# Fitting a nanobody to the helices and strand edge of a UspA domain

A surface that mixes charged and oily side chains poses a chemical problem: a binder must cover the nonpolar patches while replacing the water it strips from polar groups. The target here, a UspA domain-containing protein from unclassified Candidatus Tectomicrobia, offered such a surface. All structures were computed, and every change in binding reflects how a prediction model rated the variant's interface, not a measurement.

Target sequence: MFRKILVPLDGSPAAEQILQKLGEIANGDREVHLLRVANASQLPGVDPAELQVNVLREAEEYLAALEARLRAEGLRVESHVRYGHPAEEIIEHIRHWRYDLVAMTTHGRSGVSRLLMGSVTESVIRGATIPVLVVRAAGVQVPEAVPQG

Starting nanobody: QVKLEESGGGSVQTGGSLRLTCAASGRTSSILTMGWFRQAPGKEREFVSGIRLYDGRTGYADSVKGRFTISRDNAKNTVDLQMNSLKPEDTAIYYCAASLLSKLSIRSEKYAYWGQGTQVTVSS

The two are predicted to dock like this:
């Protein structure tokens, strides 16, 4: 039975679909831990330090709103913001904190015969030392290019 | 990966001041909070003060509020603790700590990296 669940999120509606599944089956005995890994790409003309502050503030505001919603639904929730490369930070977080499960979404692509796995999800599956639940995101439109090179 | 080095410890009389500095080196880009803990002989390690590096938000233990001030210099990757109006009960080993989490915490287990500690002794 999974009691302490890590839910990495990237702010996309697709990633948030996992929360509906957890909210449907969760009760007061389960701890849900939301994790957002912020990362700032350098942009011409933008102060790198200011960009870092902005992405971290956005991540905290995003998770605070989700925490409030999930707590109102009766869930035990904590949230965590980290900064760096998403898969590396998720794996390191798992190593430092003891979780029973990592729950993530992935994408289906309309008109394509294979499921498109995000690079973060794929890396977490390979690097995590605990079970990883991957839930297919429904109705998500994958942006234009499928990376083939 | 991350190394924390404390400096500035020493001995002072009651009412004196000391300034501790913690220098972070290595892969510091993922460090989001830094702080100071202290441990007196025979006691558990306790939170003293912390700072969130990206926006400067601070926190203090009640026992030091108004007497200690934490500050950061992100360009130098340093965090300072200015300790004023020192009392004998402030005598302890002071440890710098760094966390990869954005929320400040009074719990030592939330901090991934630790310095070796620096002794502060306050005589009556």

Numbering runs sequentially along each chain, without an antibody scheme. Each trial altered the nanobody and was compared with the baseline, the best design so far. Substitutions were carried forward only where stated.

## The CDR2 margin and the contacts around target Arg82

Trial 1, Thr58 to Ala in CDR2, was predicted to be harmless, leaving binding about the same. Neither side chain made a steady contact with the target.

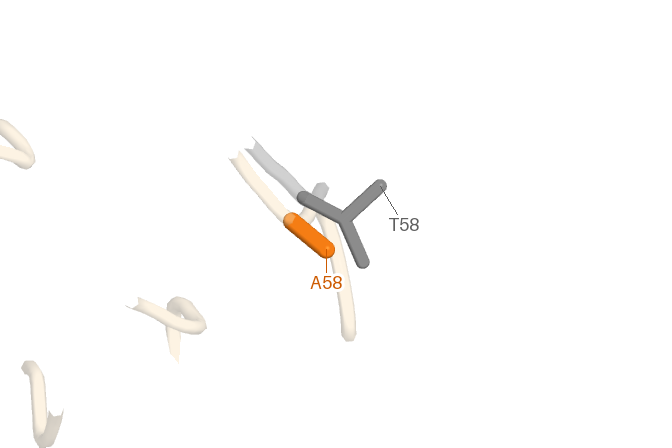
Thr58 to Ala, with the old side chain gray and the new one orange; target residues, blue in these close-ups, are too distant to appear here. Each close-up shows one of several predicted models, with close polar atoms joined by dashes; the text goes by what most predictions agree on, which may be fewer bonds.

Trial 2 combined Leu32 to Ile in CDR1 with Leu100 to Tyr and Lys103 to His in CDR3, and was predicted to be very harmful. No reliable pose emerged. Leu32 had rested against target Leu56, Arg82 and Tyr83, and Leu100 against Arg82. Lys103 had bonded to target Glu67 and Ser79, which a shorter, mostly neutral histidine might struggle to do.

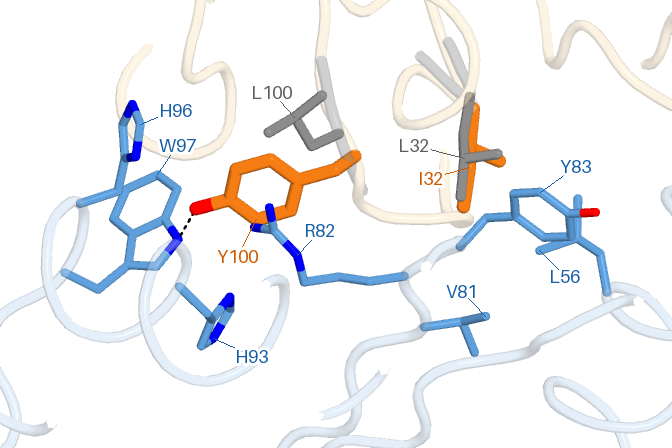
Leu100 to Tyr and Leu32 to Ile, with target Leu56, Arg82, Tyr83 and His96.

In trial 3, Leu100 to Gln, Leu101 to Lys and Ala112 to Phe, all in CDR3, were together predicted to be harmful. Gln100 added hydrogen bonds to target Glu92 and His96, and Phe112 covered His96 and Trp97. However, position 101 left target Arg82, and binder Ser30 lost its bonds to target Tyr83 and Glu89, losses that may have outweighed the gains.

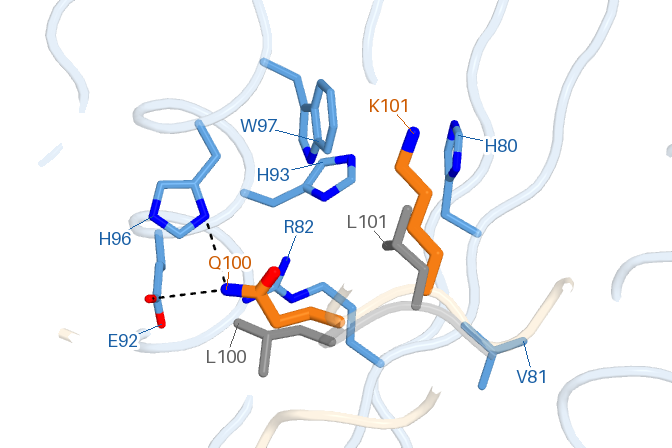
Leu100 to Gln and Leu101 to Lys, with target Arg82, Glu92, His96 and Trp97.

## The helix around target Glu60 and the neighbouring strand

Trial 4 brought Ser30 to Asn in CDR1, with Arg52 to Thr and Tyr54 to Arg in CDR2. The set was predicted to be helpful and became the baseline. Asn30 kept only the bond to target Glu89. Positions 52 and 54 both released target Glu60, and Arg54 hydrogen-bonded to target Gln52 while still touching Leu56. Binder Arg57 took over the Glu60 salt bridge, and binder Arg107 formed another with target Glu78. The benefit may have come from this rearrangement as a whole.

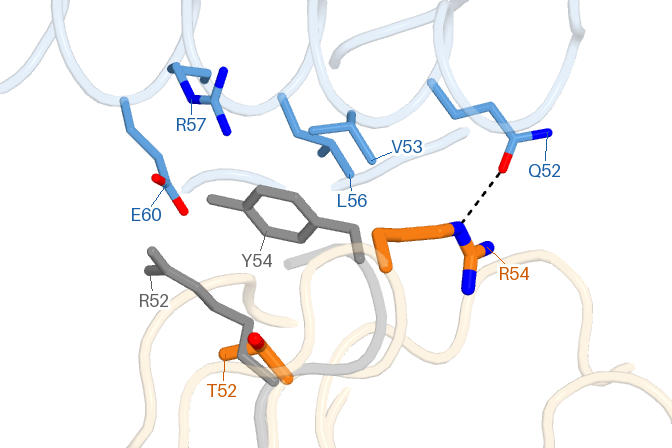
Tyr54 to Arg and Arg52 to Thr, with target Gln52, Val53, Leu56 and Glu60.

Leu100 to Val, Ser102 to Asp and Glu109 to Gly, in trial 5, were predicted to be severely harmful, and the model could not place the nanobody with confidence. Ser102 had hydrogen-bonded to target Glu60 and paired backbone to backbone with target Val81. An aspartate there would plausibly repel Glu60, although it was not tested alone.

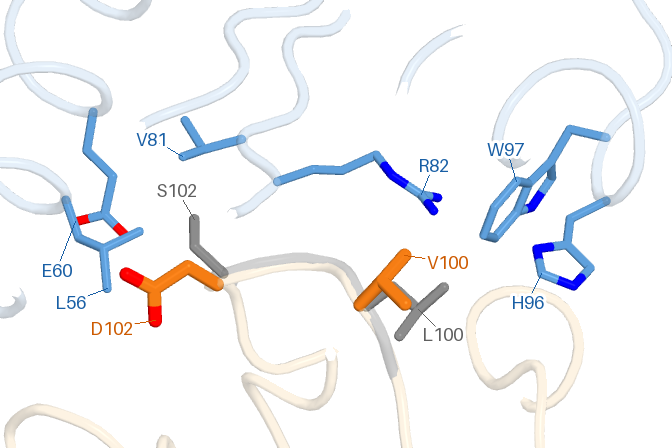
Ser102 to Asp and Leu100 to Val, overlaid on the earlier pose, with target Glu60, Val81 and Arg82.

For trial 6, Asp55 to Asn, Leu100 to Trp and Leu101 to Ile, the prediction was again very harmful. Asn55 stayed against target Val53, while Trp100 spread onto target Glu92, His96 and Trp97, and Ile101 reached His80 and Trp97. Yet binder Arg57 lost its salt bridge and Lys103 one bond to target Ser79. The reshaped CDR3 may have unseated these polar contacts.

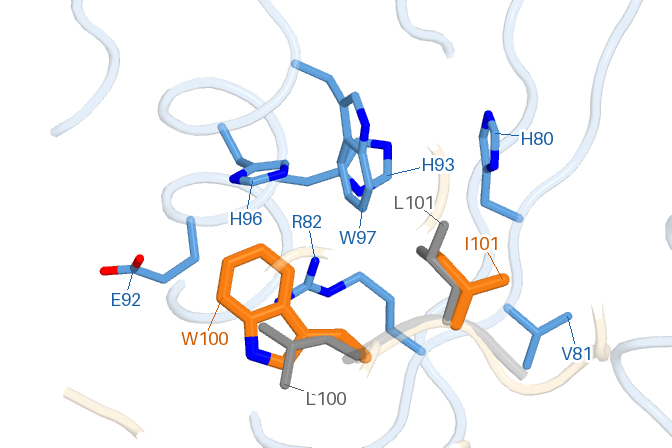
Leu100 to Trp and Leu101 to Ile, with target His80, Arg82, His96 and Trp97.

Trial 7 isolated Leu100 to Asp, which was predicted to be strongly harmful. The aspartate gained a salt bridge with target Arg82, while binder Ser102 stopped packing against target Glu60. Dehydrating a carboxylate, especially near target Glu92, may have cost more than the ion pair repaid. An arginine's hydrocarbon stem can make leucine a good neighbour.

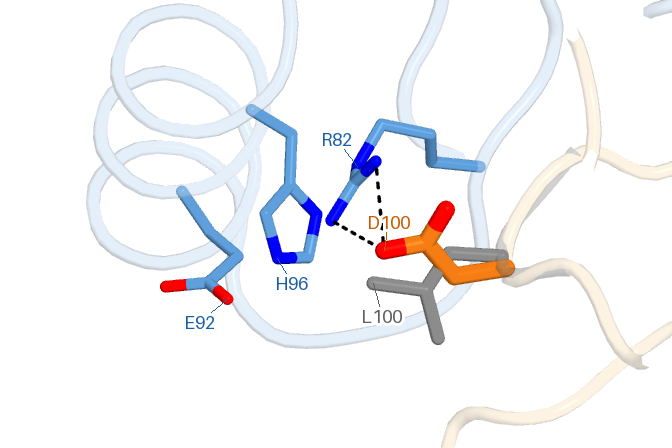
Leu100 to Asp, with target Arg82, Glu92 and His96.

Trial 8 joined Ser29 to Gly and Thr33 to Val in CDR1 with Arg54 to Phe. These were predicted to be helpful, and all entered the baseline. Gly29 only grazed the target, and Val33 had no steady contact. Phe54 gave up the bond to target Gln52 and lay across Val53 and Leu56. Matching a nonpolar ring to this oily patch is a plausible explanation, though the CDR1 substitutions may have contributed.

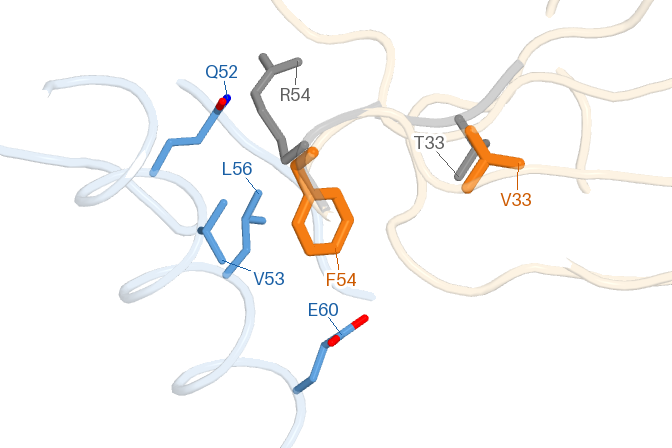
Arg54 to Phe and Thr33 to Val, with target Gln52, Val53 and Leu56.

## The strand from target Glu78 to Tyr83

Trial 9, Leu32 to Asp, Ser102 to Lys and Lys103 to Ser, was predicted to be highly harmful and yielded no trustworthy complex. It put a charge into the contact with target Leu56 and Tyr83, a long side chain beside target Val81, and a short one where lysine had reached target Ser79. Any of these could have been responsible.

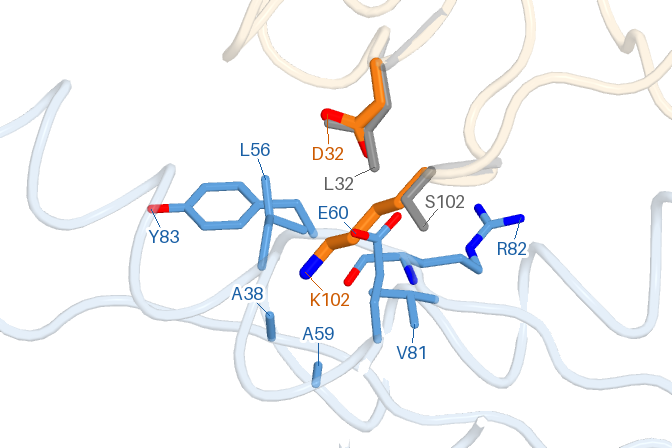
Ser102 to Lys and Leu32 to Asp, overlaid on the earlier pose, with target Leu56, Glu60, Val81 and Tyr83.

Binder Arg57 to Lys, Leu101 to Val and Glu109 to Tyr made up trial 10, predicted to be very harmful. Lys57 scarcely reached target Glu60, Val101 traded target Trp97 for His80, and Tyr109 found no steady partner. Binder Leu104 and Lys110 gained packing, but Ser102 and Lys103 loosened their hold on the strand, suggesting that CDR3 had shifted.

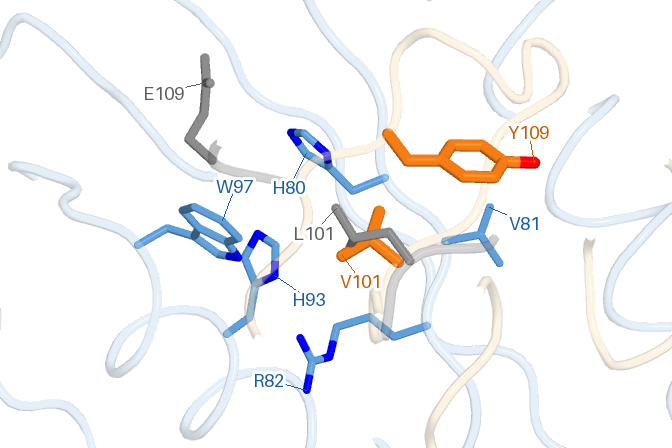
Leu101 to Val and Glu109 to Tyr, with target His80, Arg82 and Trp97.

In trial 11, Asn30 to Tyr, Leu100 to Tyr and Lys103 to Gln were predicted to be harmful. Tyr100 still lay on target Arg82. Tyr30 replaced the hydrogen bond to target Glu89 with packing on Tyr83, Gly84 and Glu89, and Gln103 left target Ser79 for Glu60. The new contacts apparently did not make up for the old ones.

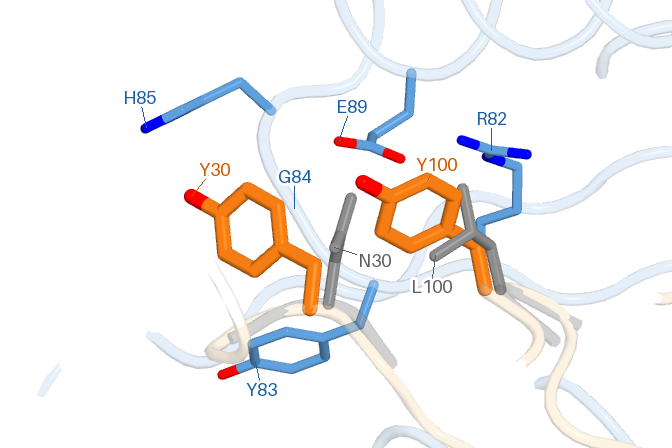
Asn30 to Tyr and Leu100 to Tyr, with target Arg82, Tyr83, Gly84 and Glu89.

The trial 12 substitutions, Leu32 to Gly, Leu101 to Ile and Lys110 to Asn, were predicted to be severely harmful, with no dependable pose. Glycine removed the side chain that had rested on target Leu56, Arg82 and Tyr83, and neutral asparagine could not reproduce Lys110's salt bridge with target Glu78.

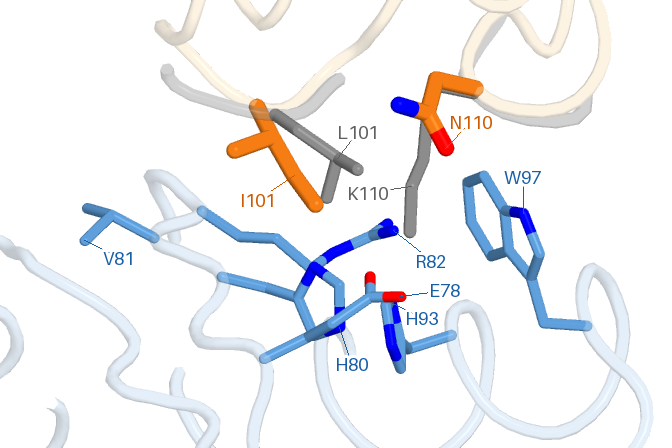
Leu101 to Ile and Lys110 to Asn, overlaid on the earlier pose, with target Glu78, Arg82 and Trp97.

## The rim at target His96 and Trp97, and the flanking loops

Trial 13, Ala112 to Leu alone, was predicted to be helpful and joined the baseline. Both side chains touched target His96, so no new partner explained the gain. Leucine may simply have covered the ring more fully.

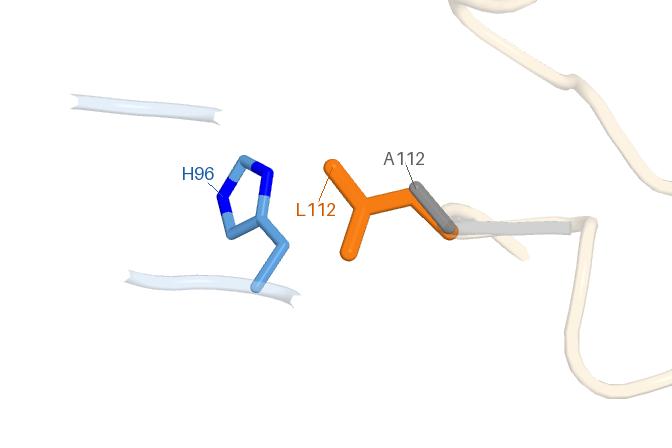
Ala112 to Leu, with target His96.

Trial 14 combined Asp55 to Trp, binder Arg57 to Lys and Lys110 to Arg, and was predicted to be strongly harmful. Arg110 kept the pairing with target Glu78 and added contact with Trp97. CDR2, however, lost two salt bridges: Trp55 could only pack against target Arg57 and Glu60, and Lys57 no longer held Glu60. As in trial 10, lysine did not reproduce arginine's contact.

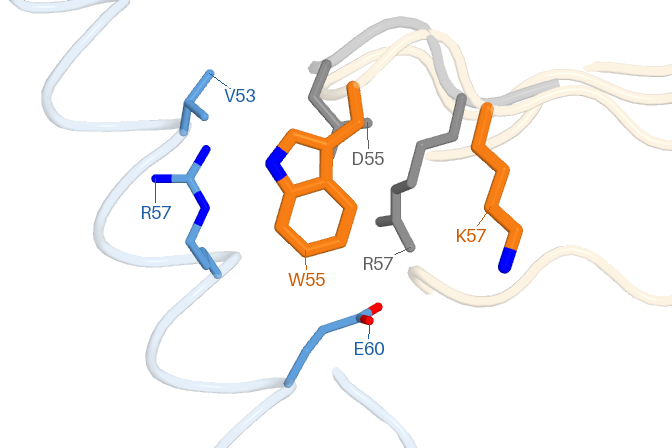
Asp55 to Trp and binder Arg57 to Lys, with target Val53, Arg57 and Glu60.

Tyr111 to Arg, the single CDR3 substitution of trial 15, was predicted to be very harmful. Arginine packed on target Trp97, which tyrosine had only brushed, but binder Lys103, Lys110 and Leu112 lost contacts with target Ser79, Glu78 and His96, respectively. The tyrosine had probably supported the loop's shape.

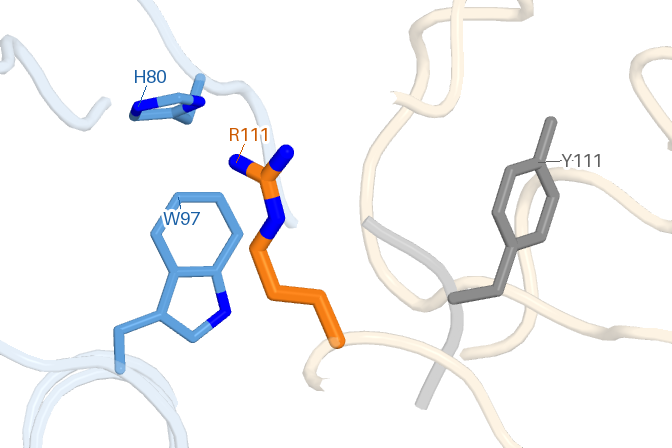
Tyr111 to Arg, with the old binder overlaid on the new pose, beside target His80 and Trp97.

In trial 16, Asn30 to Asp, Asp55 to Pro and Leu101 to Pro were predicted to be highly harmful, leaving the pose uncertain. Asp30 would face the like-charged target Glu89, Pro55 could not pair with target Arg57, and Pro101 might distort the backbone next to the pairing with target Val81.

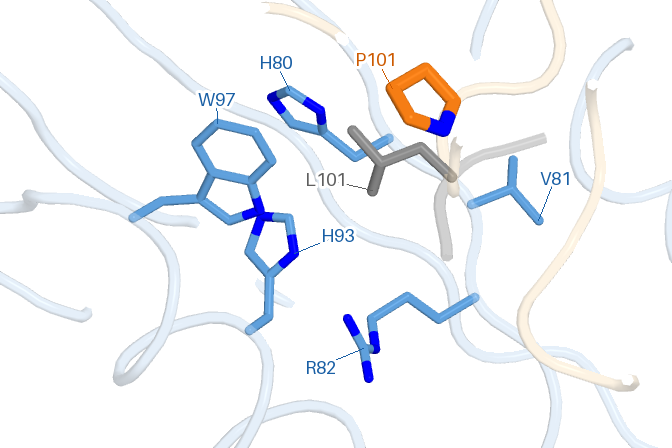
Leu101 to Pro, with target His80, Val81, Arg82 and Trp97.

Trial 17, Asn30 to Leu, binder Arg57 to Ser and Tyr111 to Thr, was predicted to be severely harmful. No credible pose was found. The substitutions removed the side chains that had bonded to target Glu89 and Glu60, along with the tyrosine implicated in trial 15.

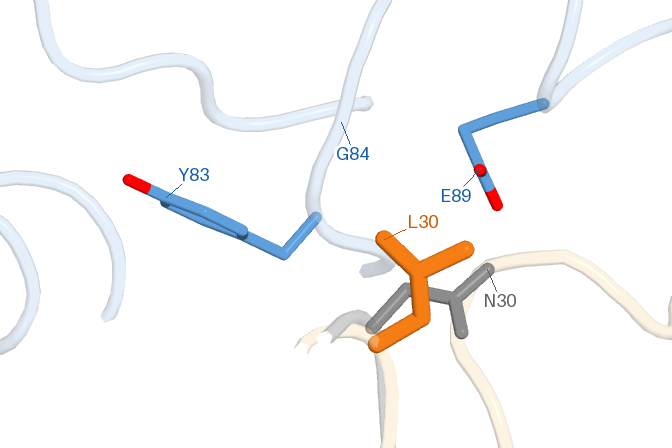
Asn30 to Leu, overlaid on the earlier pose, with target Tyr83, Gly84 and Glu89.

## The whole interface

The best design came from trial 13 and carried Gly29, Asn30, Val33, Thr52, Phe54 and Leu112. It had a confidently modelled interface and was predicted to bind far better than the start.

Final nanobody: QVKLEESGGGSVQTGGSLRLTCAASGRTGNILVMGWFRQAPGKEREFVSGITLFDGRTGYADSVKGRFTISRDNAKNTVDLQMNSLKPEDTAIYYCAASLLSKLSIRSEKYLYWGQGTQVTVSS

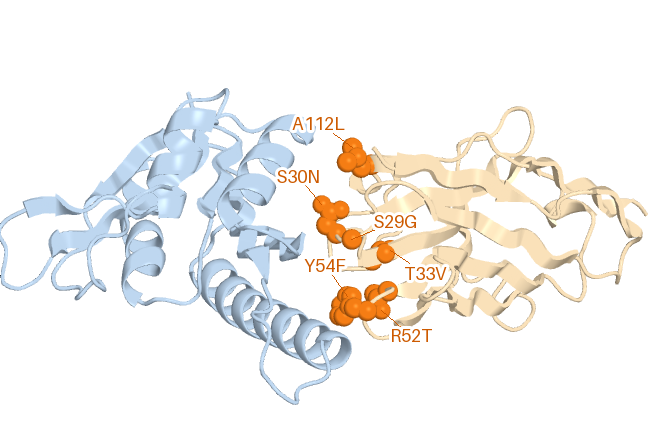
The final complex, target pale blue and binder pale orange, with side chains that differ from the start as orange spheres.

The predictions favored nonpolar side chains at binder positions 32, 100 and 101, with leucines around target Arg82, together with Phe54 on target Val53 and Leu56, and Leu112 on target His96. Small, polar Ser102 bonded to target Glu60 and the Val81 backbone, while Lys103 reached Ser79. Around this centre, binder Asn30 bonded to target Glu89, binder Asp55 paired with target Arg57, binder Arg57 with target Glu60, and binder Arg107 and Lys110 with target Glu78.

The clearest things to avoid, each tested alone, were aspartate at binder position 100 and arginine in place of Tyr111. Combined substitutions also argued, less directly, against replacing Leu32, Arg57, Leu101, Ser102 or Lys103. Overall, the predictions favored modest nonpolar additions that preserved the polar contacts with the target's helices and strand.